Design review of an antibody Fv against a Prochlorococcus DUF2470 domain-containing protein

Target sequence: MKEEELNSEVCDRICKHMNEDHQDAINQYALHYGKITEFKNVIMKTLNSEYLELETDKELIQINFDHTLKDSEDAHKTLIHMLKTISKQC

Starting heavy chain (HC) and light chain (LC), each numbered sequentially: VH: QVQLVQSGAEVKKPGSSVKVSCKASGGIFSDLAISWVRQAPGQGLEWMGGIDLFFEIINYAQKFQGRVTITADESTSTAYMELSSLRSEDTAVYYCARMRQSKNNYYLDVWGKGTTVTVSS VL: QSVLTQPPSVSAAPGQKVTISCSGSSSNIGAYGVSWYQQLPGTAPKLLIYDNNKRASGIPDRFSGSKSGTSATLGITGLQTGDEADYYCGTRDESLNELIVFGGGTKLTVL

Predicted starting complex, target first:
């Protein structure tokens, strides 16, 4: 992913891509980082330099990043890292 | 619109390997997921595996685990499938296809034209 | 062989309707959405239906899909000679841990 400033247009594009093509990852973020076990649907509603928000059929969940994201490349790498961390914590 | 262009036909001997390429255009390569599907003469489709370039995750079908290697090169927008220890039953057309994900479904919405691999003595 | 069972062949006259079945299990069709592919002679497969009943871009509405329990059905109305092809169902299978498994295929003949 190209280096881009994390303005609202870039963040919305990231959320759109995640919602359209990465539902398994979003579900895992909700289960692992959101610490919820019962939901039917989840989407990534918001992403910014400090956190992402997941909207489920039951609640809105804020998941803070472990650092402030610099740009879209950092956002991308952070999303990858978050998913791979789940796979390692069996 | 995404297009997938595959490498040309190959003739191989048993015991060797083949590496088929799949060049993507018309999209953001790092956002793609690419599957490999083969079809032996007169037979059905077999999913071999795929690569999710966004998350950098590779999945292989059980039948091909240990013999197939799927890779990608972002600088050339090209995905690769390498099948080792070839046998005559590996004679087939090998397709690459873009894999999409909806909530409960993986599906292949853009296909390459296929690469014929013939394994014979 | 495949965990998804399709009839080997079906046939009907031009203008008629056919259905093509795809029978699976709770580890695949029972849990996940189904896609359908058309393969015209000598060509690559083409996506017709995804998520059980959604048509791919450019696919006419005489193609339809449905799912019930562990079975899925492709319906084709107003049959044309250009519909002669092989048809495959596909879905995810949890037991095999495979993102896509295909049915054995169904040859449609338009008589």
């Amino acid at each position: 992913m190209k280096e881009e400033e994390l303005n609202s247009e870039v963040c919305d594009r990231i959320c759109k891509h995640m919602n359209e093509d990465h539902q398994d990852a979003i579900n895992q973020y909700a289960l692992h980082y959101g610490k919820i076990t019962e939901f039917k649907n989840v989407i990534m509603k918001t992403l910014n330099s400090e956190y992402l928000e997941l909207e489920t059929d039951k609640e809105l969940i804020q998941i803070n990043f472990d650092h402030t994201l610099k740009d879209s490349e950092d956002a991308h790498k952070t999303l990858i890292h978050m998913l791979k961390t789940i796979s390692k914590q069996c | 619109q995404v297009q997938l262009v595959q490498s040309g036909a190959e003739v191989k001997k048993p015991g060797s390997s083949v590496k088929v390429s799949c060049k993507a255009s018309g999209g953001i390569f790092s956002d793609l997921a690419i599957s490999w599907v083969r079809q032996a003469p007169g037979q059905g489709l077999e999913w071999m595996g795929g690569i999710d370039l966004f998350f950098e995750i590779i999945n292989y079908a059980q039948k091909f685990q240990g013999r197939v290697t799927i890779t990608a090169d972002e600088s050339t927008s090209t995905a690769y499938m390498e099948l080792s220890s070839l046998r005559s039953e590996d004679t087939a057309v090998y397709y690459c296809a873009r894999m999409r994900q909806s909530k409960n479904n993986y599906y292949l919405d853009v296909w390459g034209k296929g690469t014929t691999v013939t394994v014979s003595s | 062989q495949s965990v998804l069972t399709q009839p080997p062949s079906v046939s009907a006259a031009p203008g008629q309707k056919v259905t093509i079945s795809c029978s699976g299990s709770s580890s695949n069709i029972g849990a996940y959405g189904v896609s359908w592919y058309q393969q015209l002679p000598g060509t690559a497969p083409k996506l017709l239906i995804y998520d059980n009943n959604k048509r791919a871009s450019g696919i006419p509405d005489r193609f339809s899909g449905s799912k019930s329990g562990t079975s899925a059905t492709l319906g084709i109305t107003g049959l044309q000679t250009g519909d002669e092809a092989d048809y495959y169902c596909g879905t995810r299978d949890e037991s095999l841990n495979e993102l896509i498994v295909f049915g054995g295929g169904t040859k449609l003949t338009v008589l």

All structures and binding changes described here are computed predictions, not experimental observations.

The first variant was HC Phe55→Arg, in CDR-H2. The phenylalanine lay against target Met18, His22, Ala25, Leu79, Ile80 and Leu83. With arginine, the binder was predicted to grip the target far more loosely than the parent sequence, here the starting design. No reliable binding arrangement emerged, probably because a charged group is costly to bury among these mostly nonpolar side chains.

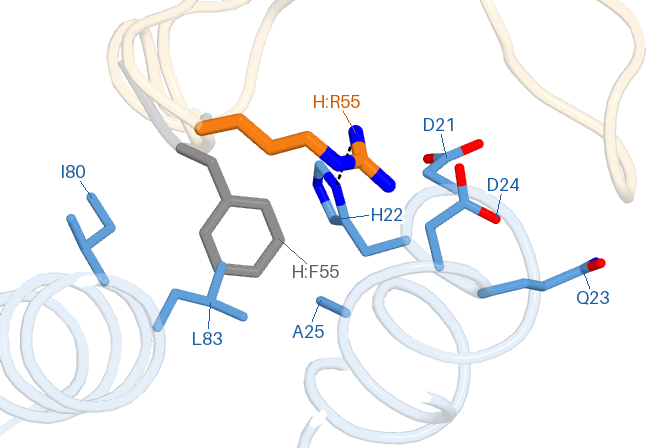
HC Phe55→Arg near target His22, Ala25, Ile80 and Leu83, with the old side chain in gray, the new one in orange and target residues in blue. Only one of the repeated predictions is pictured each time, with dashes for its possible hydrogen bonds; the text counts only contacts that most of the models share.

HC Phe54→Pro replaced the neighboring ring, which rested on target His17, Met18, His22 and His76 while its backbone hydrogen-bonded to His76. Relative to the parent, the substitution strongly disfavored complex formation in the model, and the binder's placement was uncertain. Proline removes both the aromatic surface and the backbone NH, and either loss could have mattered.

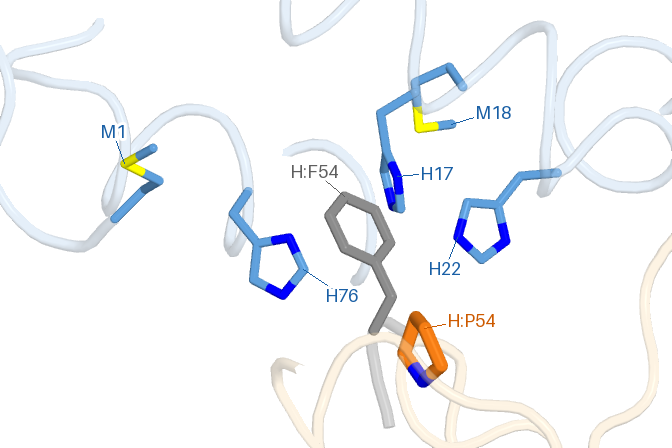
HC Phe54→Pro with target His17, Met18, His22 and His76.

HC Glu56→Leu altered a CDR-H2 residue that held target Lys84 through a salt bridge and a backbone hydrogen bond. The predicted grip stayed about as it was, and the parent was kept. Leucine only grazed Lys84, which suggests that the original pairing added little, as is common for salt bridges exposed to water.

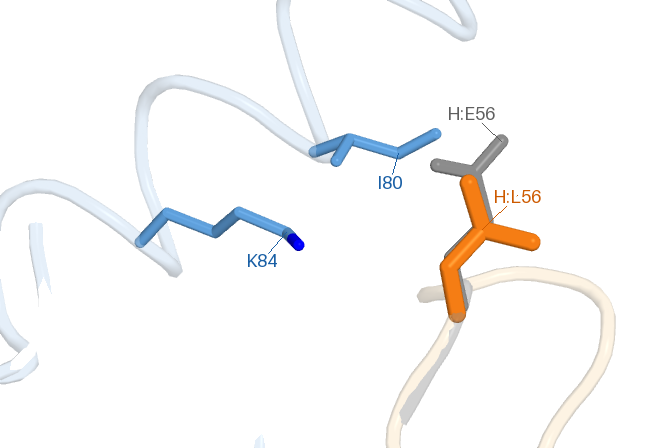
HC Glu56→Leu with target Ile80 and Lys84.

HC Asp52→Pro changed a CDR-H2 residue in only marginal contact with target His22. The computed result against the parent was far worse, with no dependable model of the complex. So light a contact does not explain the loss. Proline may have distorted the loop that presents HC Phe54 and Phe55, or the aspartate may have been supporting it.

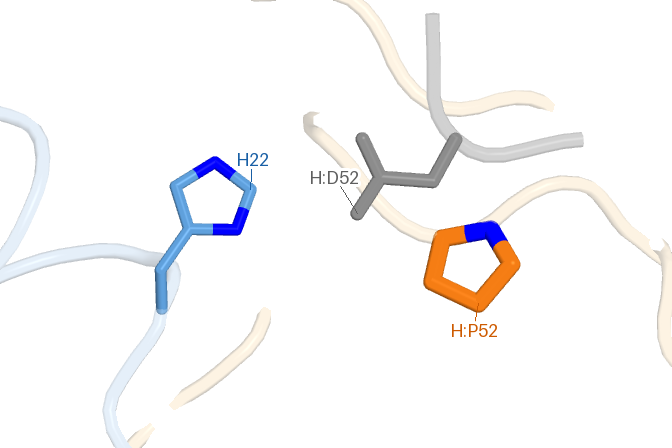
HC Asp52→Pro, laid onto the parent's pose, with target His22.

HC Ile57→Leu exchanged isomers at a CDR-H2 position that just brushed target Leu83. The variant was predicted to bind about as well as the parent and was not carried forward. Leucine touched Leu83 and Lys84 only lightly, so both side chains probably sat too far out to bury much surface.

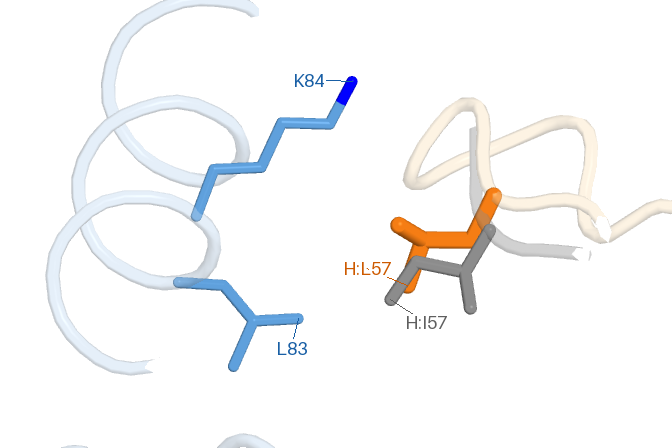
HC Ile57→Leu with target Leu83 and Lys84.

HC Lys103→Asp reversed a charge in CDR-H3, where the lysine hydrogen-bonded to target Asn41 and the backbone of target Lys40. In the predictions this looked like a wash, and the parent stood. Aspartate lost both bonds and merely skimmed target Gln23, Asp24 and Asn27, implying that the reach to the Lys40–Asn41 loop was dispensable.

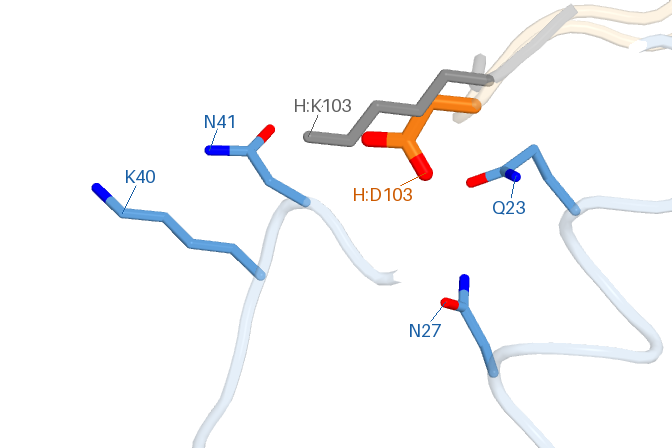
HC Lys103→Asp with target Gln23, Asn27, Lys40 and Asn41.

HC Phe54→Ile put a branched aliphatic side chain in place of the ring that met target His17, Met18, His22 and His76. The binder was expected to hold the target far more loosely than the parent did, and it could not be placed with confidence. Hydrophobicity alone was apparently insufficient, perhaps because isoleucine offers no flat face to the histidines.

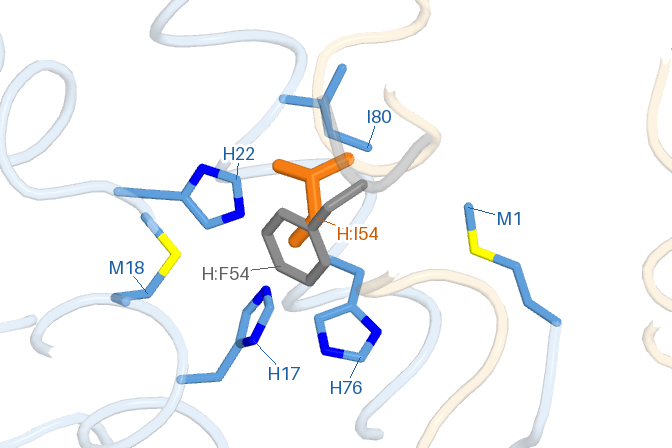
HC Phe54→Ile with target His17, Met18, His22, His76 and Ile80.

HC Phe54→Asn introduced a small polar residue into the same cluster of histidines and methionine. Compared with the parent, modelled complex formation was heavily disfavored, and the binding geometry was again unresolved. Asparagine can hydrogen-bond to histidine, but that evidently could not replace the surface the ring had covered.

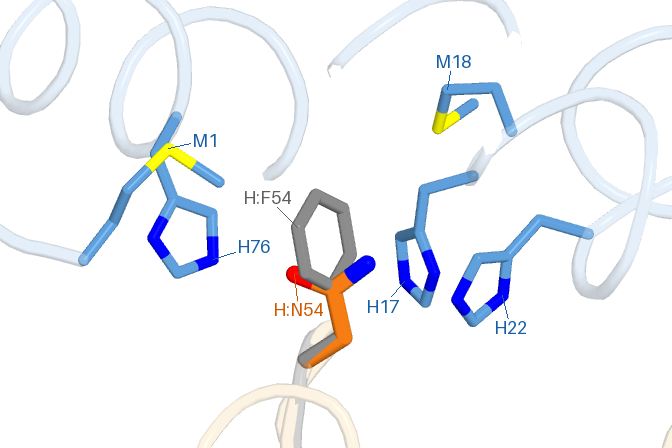
HC Phe54→Asn, laid onto the parent's pose, with target His17, Met18, His22 and His76.

HC Phe54→Trp enlarged the ring facing target His17, Met18, His22 and His76. The predicted grip tightened greatly, and this variant became the parent sequence. Tryptophan retained those contacts and the backbone hydrogen bond to His76, and also reached target Leu79. Taken with the proline, isoleucine and asparagine results, this suggests that the site rewards a broad aromatic surface and had room that phenylalanine left unfilled.

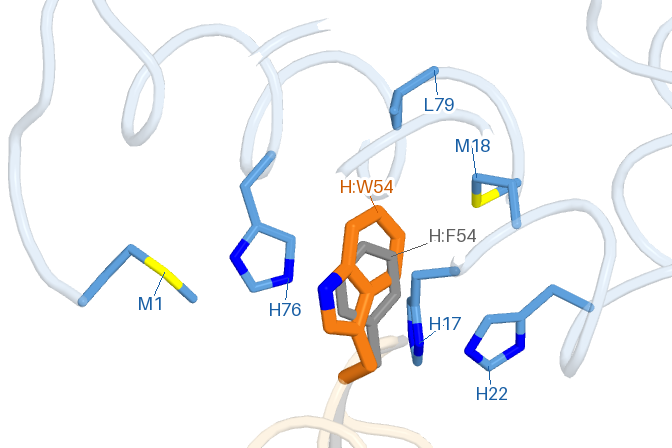
HC Phe54→Trp with target His17, Met18, His22, His76 and Leu79.

HC Ser102→Thr added a methyl group to a CDR-H3 residue that grazed target Gln23. Computed binding was equivalent to that of the Trp54 parent, which was retained. Threonine lightly touched target Gln23 and Asp24, and HC Tyr106 gained a hydrogen bond to Asp24, one also present in the starting design. These shifts were apparently too minor to matter.

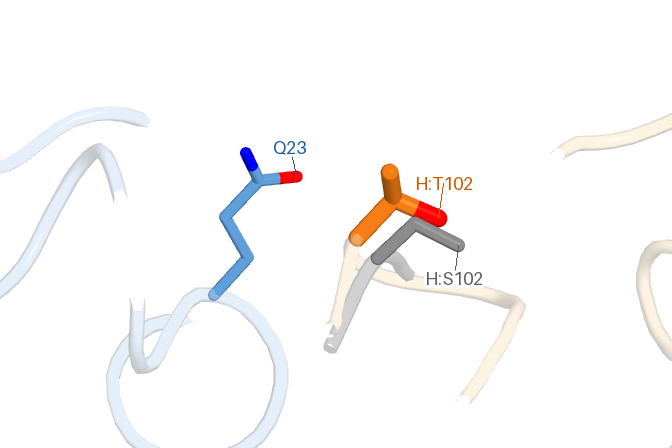
HC Ser102→Thr with target Gln23.

HC Met99→Leu changed a CDR-H3 residue with no consistent target contact. The variant was predicted to bind better than the parent and replaced it. Leucine had no consistent contact either, but HC Tyr106 now lay against target Asp24 as well as hydrogen-bonding to it. The benefit was probably indirect, with the less flexible leucine perhaps settling the loop. The hydrogen bond alone is an unlikely explanation, since the Thr102 variant gained it without improving.

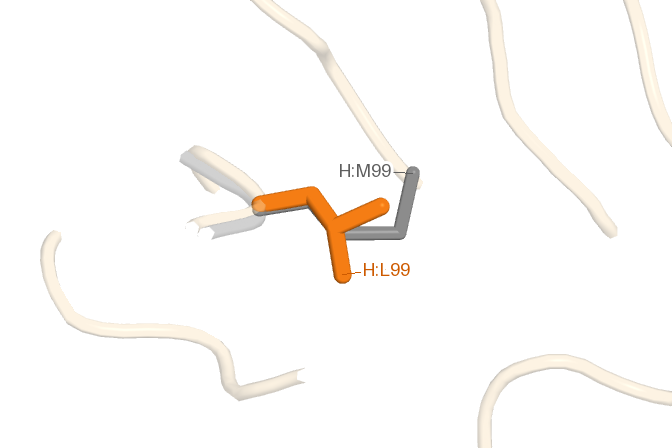
HC Met99→Leu, with no target residue close enough to be drawn.

HC Phe55→Val shrank a side chain that, in the parent carrying Trp54 and Leu99, contacted target Met18, His22, Ala25, Ile80 and Leu83. The prediction was a large step backward. Valine kept His22 and Leu83 but lost Met18, Ala25 and Ile80, so it was likely too short to fill the pocket.

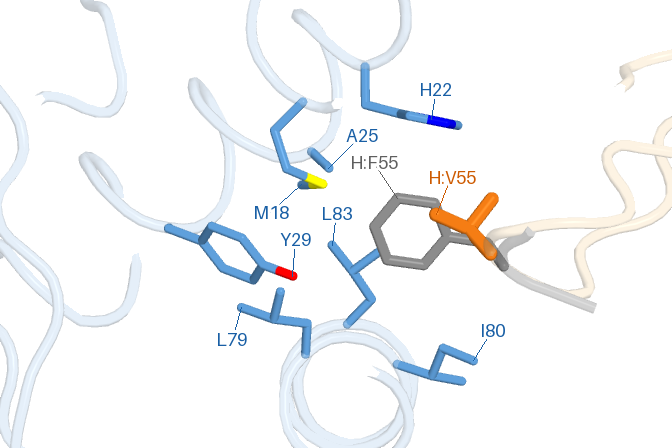
HC Phe55→Val with target Met18, His22, Ala25, Ile80 and Leu83.

HC Phe55→Tyr added a hydroxyl to the ring in that same pocket. The binder was predicted to grip far more loosely than the parent, which stayed in place. Tyrosine preserved the phenylalanine's contacts and even hydrogen-bonded to target Tyr29, so the contacts do not account for the loss. Burying the hydroxyl may have cost more in lost hydration or crowding than the bond repaid. With arginine and valine also faring badly, the pocket appeared selective for both size and nonpolar character.

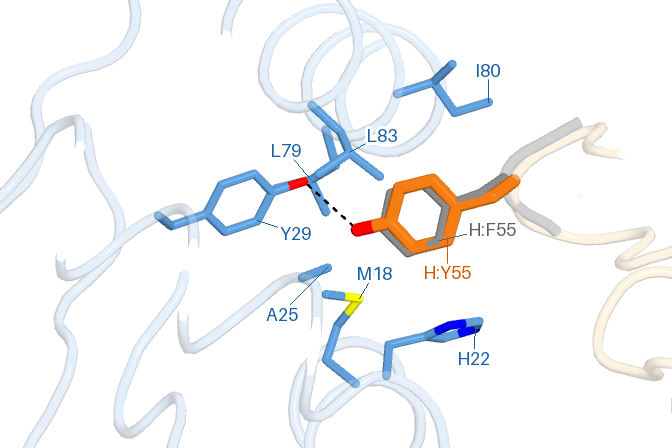
HC Phe55→Tyr with target Met18, His22, Ala25, Tyr29, Ile80 and Leu83.

HC Ala33→Met lengthened a CDR-H1 residue that made no lasting contact with the target. Relative to the parent, the substitution favored complex formation in the model, and it was carried forward. Methionine reached target Asp21, the salt-bridge partner of HC Arg100. It plausibly filled a gap that alanine could not span and may have sheltered that charge pair from water.

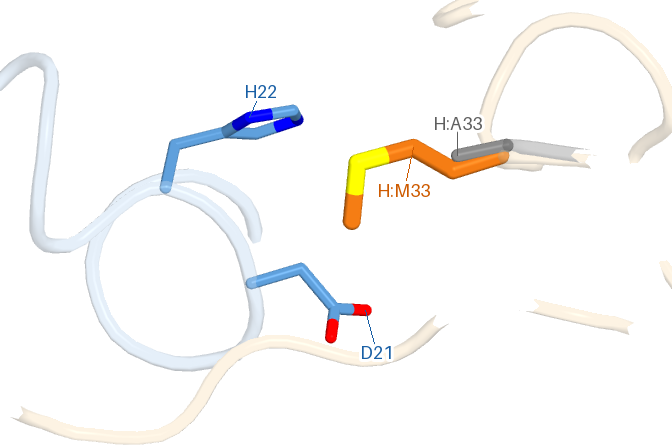
HC Ala33→Met with target Asp21 and His22.

HC Gln101→His replaced a CDR-H3 residue that lay against target Asp21, Gln23 and Asp24. The glutamine hydrogen-bonded to the backbones of Gln23 and Asp24 and to the Asp24 side chain, while its own backbone bonded to Asp21. The predicted grip loosened, and the parent was kept. Histidine retained the backbone bond to Asp21 and the packing against Asp21 and Gln23, but lost the rest. Its rigid ring probably could not match the reach and bonding geometry of the amide.

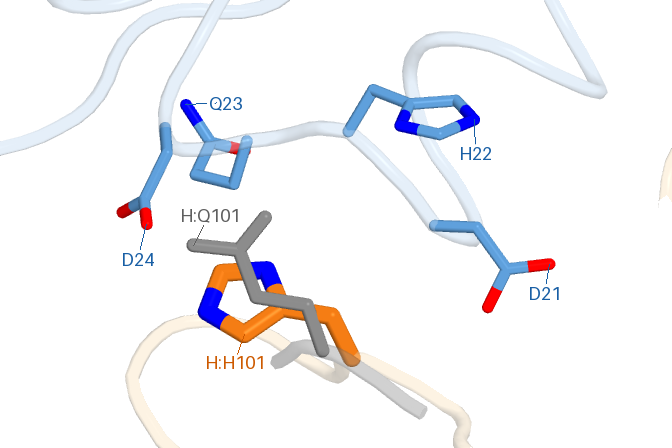
HC Gln101→His with target Asp21, His22, Gln23 and Asp24.

The best design combined HC Ala33→Met, Phe54→Trp and Met99→Leu with an unchanged LC. It was predicted to bind far better than the starting design, and its interface was modelled with confidence.

Final sequences: VH: QVQLVQSGAEVKKPGSSVKVSCKASGGIFSDLMISWVRQAPGQGLEWMGGIDLWFEIINYAQKFQGRVTITADESTSTAYMELSSLRSEDTAVYYCARLRQSKNNYYLDVWGKGTTVTVSS VL: QSVLTQPPSVSAAPGQKVTISCSGSSSNIGAYGVSWYQQLPGTAPKLLIYDNNKRASGIPDRFSGSKSGTSATLGITGLQTGDEADYYCGTRDESLNELIVFGGGTKLTVL

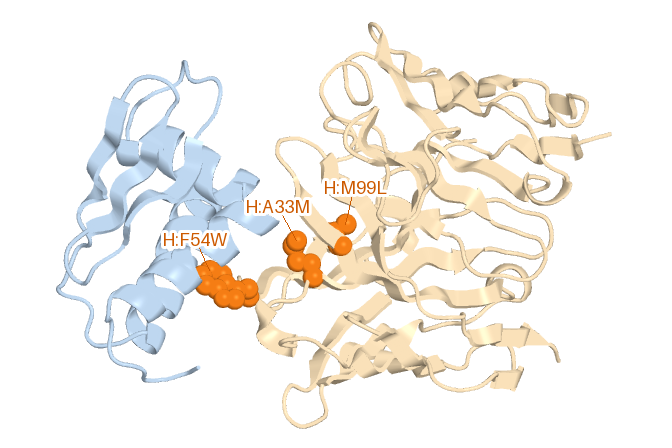
The whole final complex, with the target in pale blue, the binder in pale orange and side chains that differ from the start as orange spheres.

Above all, the predictions favored adjacent aromatic residues in CDR-H2. Tryptophan did best at HC 54, against target His17, Met18, His22, His76 and Leu79. Phenylalanine did best at HC 55, in the pocket formed by target Met18, His22, Ala25, Ile80 and Leu83. They argued against small or nonaromatic residues at either position, a charge or hydroxyl at HC 55, and proline at HC 52.

Around target Asp21, Gln23 and Asp24, they favored the hydrogen-bonding amide of HC Gln101 over histidine, a long nonpolar side chain at HC 33 and, indirectly, leucine at HC 99. HC Asp31 against target His17, HC Arg100 against Asp21, and HC Tyr106 and LC Arg92 against Asp24 also belonged to the final interface, but were never varied. The substitutions tried at HC 56, 57, 102 and 103 made little predicted difference, so the modelled binding seemed to depend far more on well-fitted aromatic rings than on polar links to target Lys40, Asn41 or Lys84.